The target is the bacterial CRISPR-associated endoribonuclease Cas2.

Target sequence: MKPNSWRTMWVVAMFDLPVQTKAARQRYARFRKLLLENGFGQLQYSVYIRHCSSFARAQALVERIGPCAPKDGHVLFFFLTDKQYGMTREFFGPKTAHLRPKIPAQIELF

Starting minibinder sequence: NEDEETAESMLRFARSLKKREKELVANAASEEERRRLEQKYGNMLETLFPFFQGVTGDPAKIAEFERIMQ

Modelled complex:
Amino acid sequence: MKPNSWRTMWVVAMFDLPVQTKAARQRYARFRKLLLENGFGQLQYSVYIRHCSSFARAQALVERIGPCAPKDGHVLFFFLTDKQYGMTREFFGPKTAHLRPKIPAQIELF
Amino acid sequence: NEDEETAESMLRFARSLKKREKELVANAASEEERRRLEQKYGNMLETLFPFFQGVTGDPAKIAEFERIMQ
Repeated sequence: MKPNSWRTMWVVAMFDLPVQTKAARQRYARFRKLLLENGFGQLQYSVYIRHCSSFARAQALVERIGPCAPKDGHVLFFFLTDKQYGMTREFFGPKTAHLRPKIPAQIELF
Repeated sequence: NEDEETAESMLRFARSLKKREKELVANAASEEERRRLEQKYGNMLETLFPFFQGVTGDPAKIAEFERIMQ
């Protein structure tokens, strides 16, 4: 079932990319910079997240950025509804509490 | 459905991470390098798992993810 296009969405990028050569490290750095320039925040090494005001915007973002991912590694983009995102906060334990994403105060979790 | 497809994508990614970890650990030049690799991939899986639990409540899928992490 396709989410409503007006629904707010979180986008998560998680990747495992080669860094053994100078060229690979440059591709890694370029992709990381691209994510940051497009409003992603780093959760930890190679894990980035961004809030989007709609599913349509989240899809467009991934369609624009995804092709820029280095092809010599593994990249996952996935979407979370506000409800799913809110639920995941309860699963971050003491070791990962510093990785817990901030929930905007005005967004209700359903 | 979209949640089912997302969960399957996450499982495939988790399996690829564990496979990559095992390959790199098998070729590690030192105990220190092995420990760093295990920590890196363990942290990635531990970060992904809460999101996975937010996408699916299926006990079978959760158990499978847990097996991958072990």

Every structure and every change in binding described here is a computed prediction, not a measurement.

After L17→N/F51→I, how well does this binder bind? Probably far less well than before. In the starting design, binder L17 on helix 1 rests against target D16, while F51 on helix 2 sits among target L43, I49, F78, L80, T88 and F92. The variant cannot be placed reliably on the target. Shrinking the side chain in that greasy pocket is a plausible cause, though either mutation could be responsible. The starting design remains the incumbent, the best design so far.

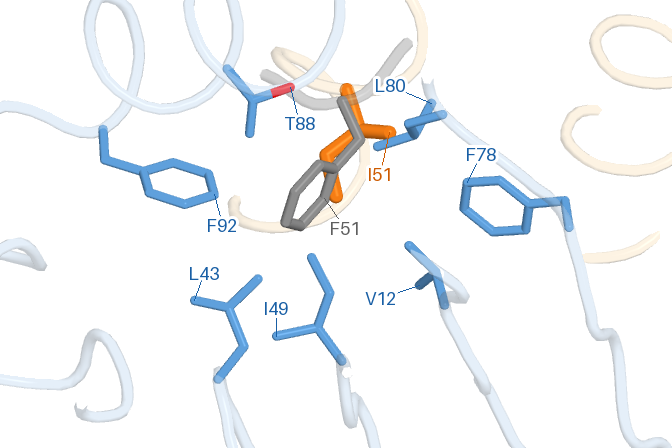
F51→I among target L43, F78, L80 and F92, with the old side chain gray, the new one orange and target residues blue. Only one of the repeated predictions is pictured each time, with dashes for its possible hydrogen bonds; the description keeps to bonds found in a majority of the models.

How does L48→E alter the way the binder recognises the target? Predicted recognition worsens sharply, and the mutation is dropped. Binder L48, on helix 2, lies against target M14 and F78. With glutamate there, no dependable binding arrangement emerges, probably because burying a charge between nonpolar side chains strips away its water and offers nothing in return.

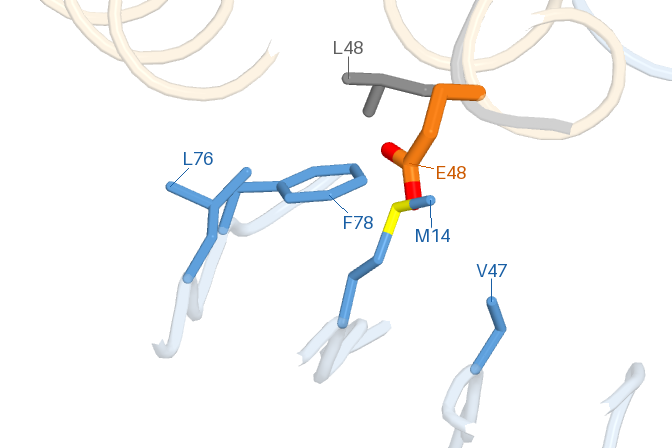
L48→E, overlaid on the earlier design's pose, near target M14, V47, L76 and F78.

How does K40→E/G54→Y compare with the incumbent? It probably underperforms by a wide margin, so neither mutation stays. Reversing the charge at binder position 40 preserves contact with target Y45 but breaks a salt bridge to target D16, which pairs with binder R20 instead. Further along helix 2, tyrosine reaches target M87, while binder F51 and Q53 lose contact with target L43 and F91, respectively. Charge repulsion and crowding could both contribute.

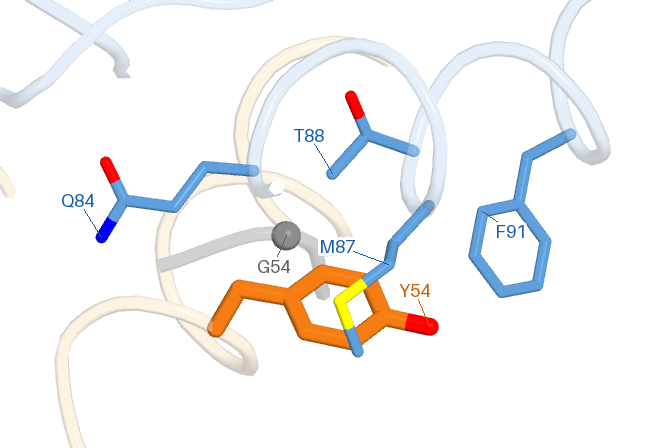
G54→Y beside target Q84, M87, T88 and F91.

Would E2→W count as an affinity-maturing change? Yes, it is predicted to raise affinity. Near the start of helix 1, the binder's glutamate leans only on target P3. Tryptophan keeps that contact and adds target K2, F55 and F79, so its broad ring seems to cover an aromatic patch that glutamate leaves unused. This variant becomes the incumbent.

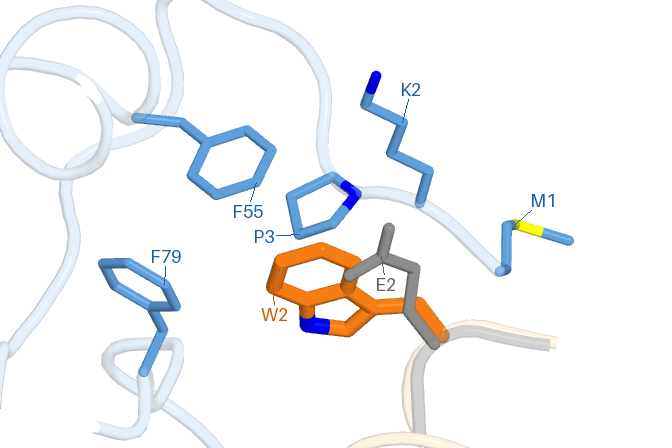
E2→W with target K2, P3, F55 and F79.

With K40→N/G54→K, how well does the binder bind? Probably less well, and the incumbent stands. Binder N40 touches target Y45 but cannot keep the salt bridge to target D16, which again passes to binder R20. Binder K54 meets target Q84 and M87, with a backbone hydrogen bond to Q84, yet binder D3 loses its own bond to that glutamine. The new contacts may simply not repay the lost ones.

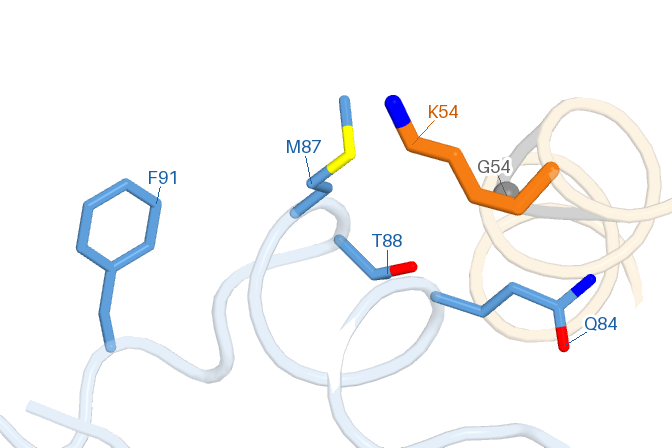
G54→K near target Q84, M87, T88 and F91.

What does M10→N/L17→F/F51→I do to recognition of the target? It is expected to become much worse, and all three mutations are discarded. In the incumbent, binder M10 and F51 both touch target F78, and binder L17 touches target D16. The variant has no trustworthy modelled position. F51→I has now featured in two severe losses, but both rounds also change L17, so the blame cannot be separated.

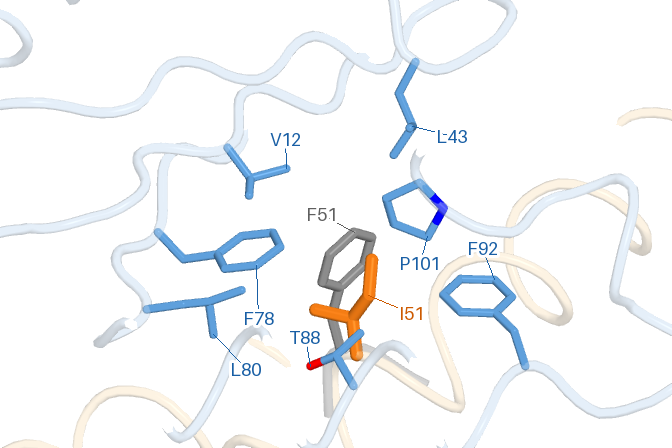
F51→I, overlaid on the earlier design's pose, among target L43, F78, L80 and T88.

How does N1→S/Y41→K fare against the incumbent? It probably matches it, and is not adopted. Binder residue 1 only grazes target M1 in either form. On helix 2, binder Y41 lies against target D16 and hydrogen-bonds to it; lysine substitutes a salt bridge, and binder R20 adds another. This looks like an even trade between ways of satisfying a carboxylate.

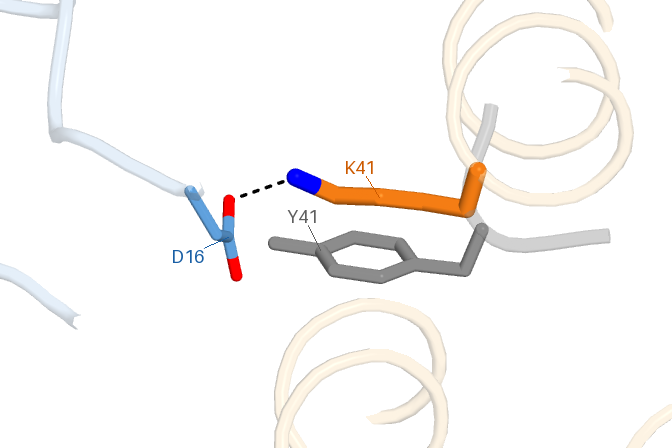
Y41→K next to target D16.

Does R20→K/E46→K/G54→L mature affinity? No, predicted affinity erodes, and the set is left behind. Binder position 20 stays at the fringe of target D16, and position 46 has no lasting contact either way. Leucine 54 presses on target Q84, M87 and T88, which glycine only skims, while binder D3 loses its bond to Q84 and binder F51 exchanges target L43 for F92. Bulk at 54 may be disturbing its neighbours, though it is not tested alone.

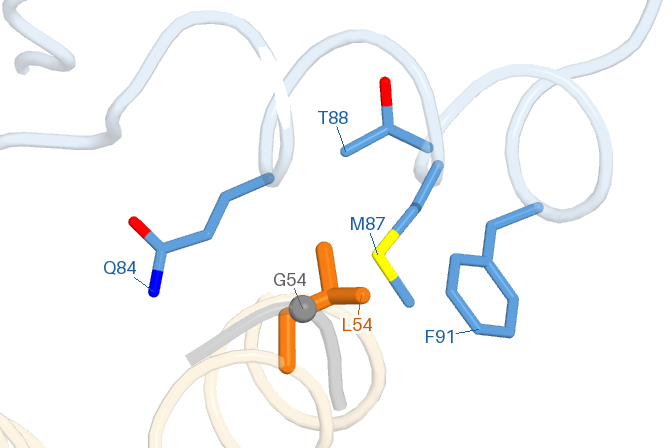
G54→L beside target Q84, M87, T88 and F91.

After F13→W/T47→E, how well does the binder hold on? Probably about as well as before, so the incumbent is unchanged. Tryptophan at binder position 13 retains target M14, H74, V75 and L76 but gives up F15. Binder E47 swaps threonine's hydrogen bond to target Q44 for bonds to target S46 and the backbone of Y45 and S46. Both mutations may be tolerated, or their effects may cancel.

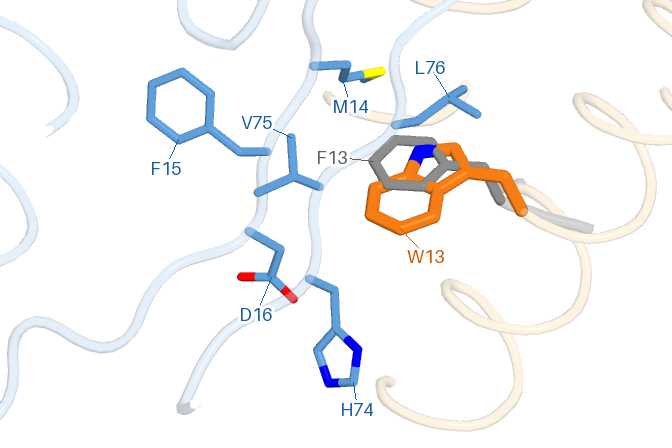
F13→W against target M14, H74, V75 and L76.

How does S16→Q/Q53→L change recognition? Modelled recognition improves, and both mutations join the incumbent. Binder position 16 goes from hydrogen-bonding with target H74 to lying against it. At binder position 53, leucine meets target F91 just as glutamine does. A nonpolar side chain may suit that ring better, but the contacts do not clearly explain the gain or show which mutation earns it.

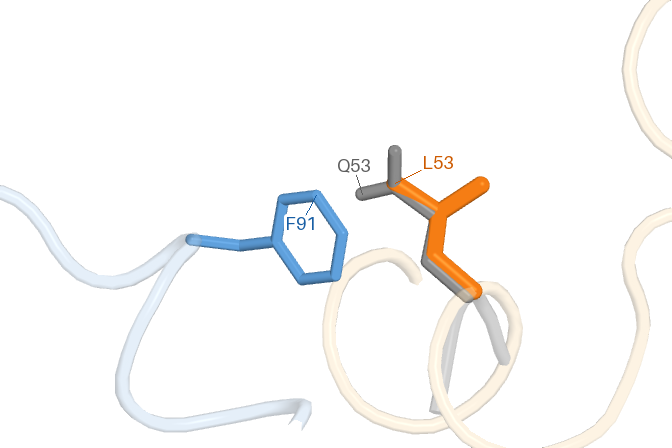
Q53→L next to target F91.

Where does P50→R/E66→K stand relative to the incumbent? Probably level with it, and the pair is not kept. Binder P50 rests on target F91, whereas arginine hydrogen-bonds to the F91 backbone and touches target F92. Binder F51 also picks up target V12. Position 66, on the binder's third helix, makes no sustained contact in either form. Extra contacts need not add up to an advantage.

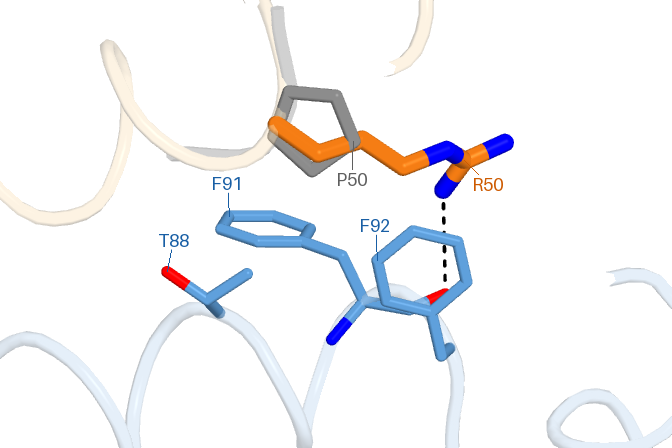
P50→R near target T88, F91 and F92.

Is M10→I/G54→Y an affinity-maturing step? No, computed affinity falls steeply, and the incumbent holds. Isoleucine at binder position 10 keeps the contact with target F78, which binder T6 now shares, and tyrosine 54 spreads over target M87, T88 and F91. These contacts alone do not explain the loss. Still, every large replacement for G54 so far belongs to a losing variant, suggesting that helix 2 has little room here.

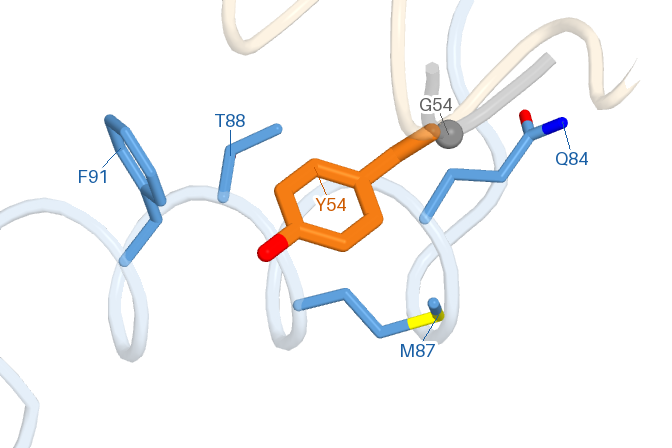
G54→Y with target Q84, M87, T88 and F91.

With P50→R alone, how well does the binder bind? Probably much as before, so proline stays in this round. Arginine lies along target F91 and F92, where proline touches only F91, and binder F51 again reaches target V12. Removing a proline from a helix often helps it fold, but this mutation by itself brings no evident benefit.

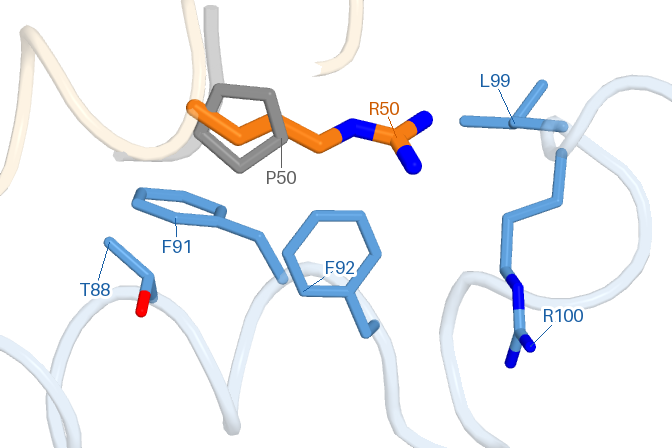
P50→R with target F91, F92, L99 and R100.

How does Y41→R/G54→H affect recognition of the target? It is predicted to worsen, and both mutations are set aside. Binder R41 replaces tyrosine's hydrogen bond to target D16 with a salt bridge. Histidine 54 contacts target M87, T88 and F91 and hydrogen-bonds to T88, but binder D3, F13 and M44 lose their links to target Q84, V75 and M14, respectively. Since lysine seems tolerated at 41, bulk at 54 is the likelier culprit.

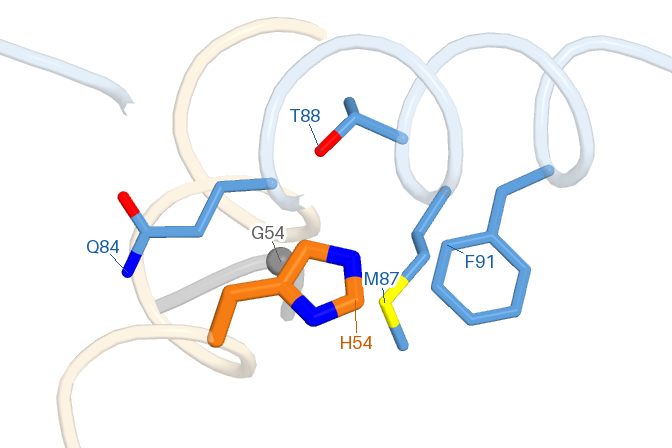
G54→H beside target Q84, M87, T88 and F91.

How does M44→L/P50→R/G54→A measure up to the incumbent? It probably outperforms it, and all three mutations are carried forward. Binder L44 only brushes the target, where methionine lies against target M14 and D16, but nearby binder T47 gains target M14 and F92. Binder R50 bonds to the backbone of target F91, and A54 settles against target Q84 without displacing binder D3. Because P50→R is neutral alone, the gain presumably involves leucine, alanine or the combination; a methyl group may be as much as position 54 comfortably fits.

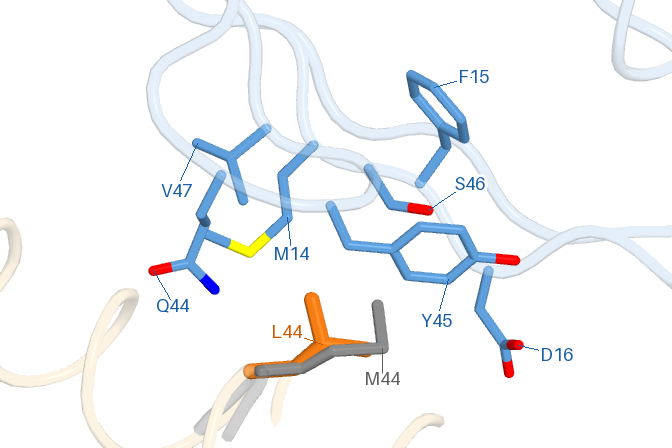
M44→L among target M14, D16, Q44 and V47.

Would F51→H mature affinity? No, it is expected to erode it severely, and phenylalanine stays. Binder F51 is surrounded by target V12, M14, F78, L80, T88 and F92, and with histidine no reliable complex is predicted. This single mutation isolates the position: a flat ring is apparently not enough, since histidine's polar nitrogens are poorly suited to so oily a pocket.

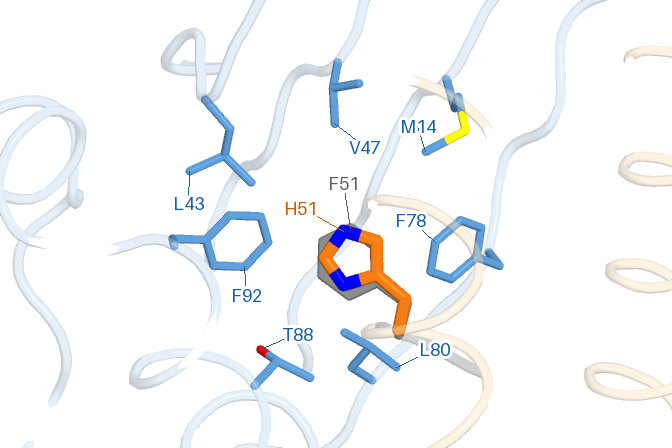
F51→H, overlaid on the earlier design's pose, among target M14, F78, L80 and F92.

After Y41→K by itself, how well does the binder bind? Probably about as well as the incumbent, which keeps its tyrosine. Once more, a hydrogen bond to target D16 gives way to salt bridges from binder K41 and R20. The attraction between charges may be offset by the cost of desolvating them and losing the ring's contact.

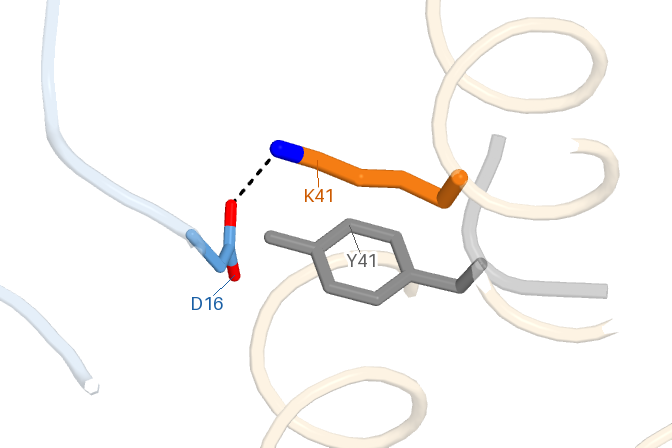
Y41→K facing target D16.

How does F13→L/L24→R/L53→M alter recognition? Predicted recognition declines, and the incumbent is retained. Binder F13 spans target M14, H74, V75 and L76, whereas leucine reaches only L76. Binder positions 24 and 53 hardly meet target Q20 and M87, before or after. The smaller side chain at 13 is the likeliest cause, consistent with tryptophan's apparent tolerance there, and a new hydrogen bond from binder Q16 to target H74 does not make up the difference.

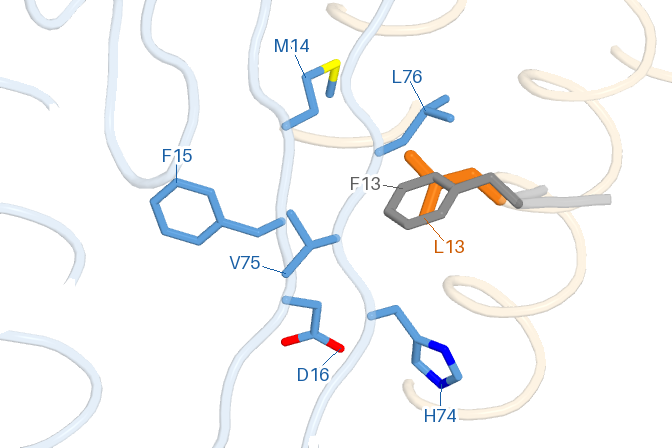
F13→L against target M14, H74, V75 and L76.

The best design overall carries E2→W/S16→Q/M44→L/P50→R/Q53→L/G54→A. It is predicted to bind far better than the starting design, with a confidently modelled interface.

Final sequence: NWDEETAESMLRFARQLKKREKELVANAASEEERRRLEQKYGNLLETLFRFFLAVTGDPAKIAEFERIMQ

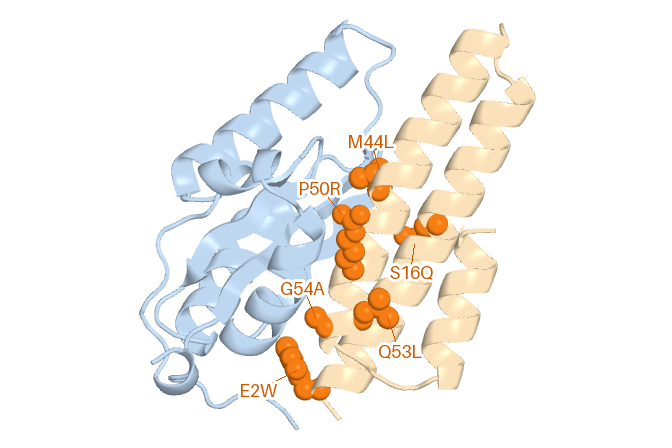
The whole final complex, with the target pale blue, the binder pale orange and side chains that differ from the start as orange spheres.

Against this target, the predictions favor a hydrophobic core presented by two helices. Binder F51 fills the pocket around target F78, L80 and F92, supported by nonpolar M10 and L48. A large aromatic at binder position 13 covers target M14 and H74 to L76, and tryptophan at position 2 extends the interface to target F55 and F79, the only gain traced to a single mutation.

Around that core, they favor polar partners: tyrosine or lysine at binder position 41 for target D16, with binder K40 retained, binder D3 for target Q84, and binder T47 for target Q44. The binder's Q16 with L53, and L44 with R50 and A54, are favored as groups. What the predictions argue against is a negative charge at binder position 48, a polar ring at 51 and, on evidence from combined mutations, smaller side chains at 13 or 51 or a bulky one in place of glycine or alanine at 54.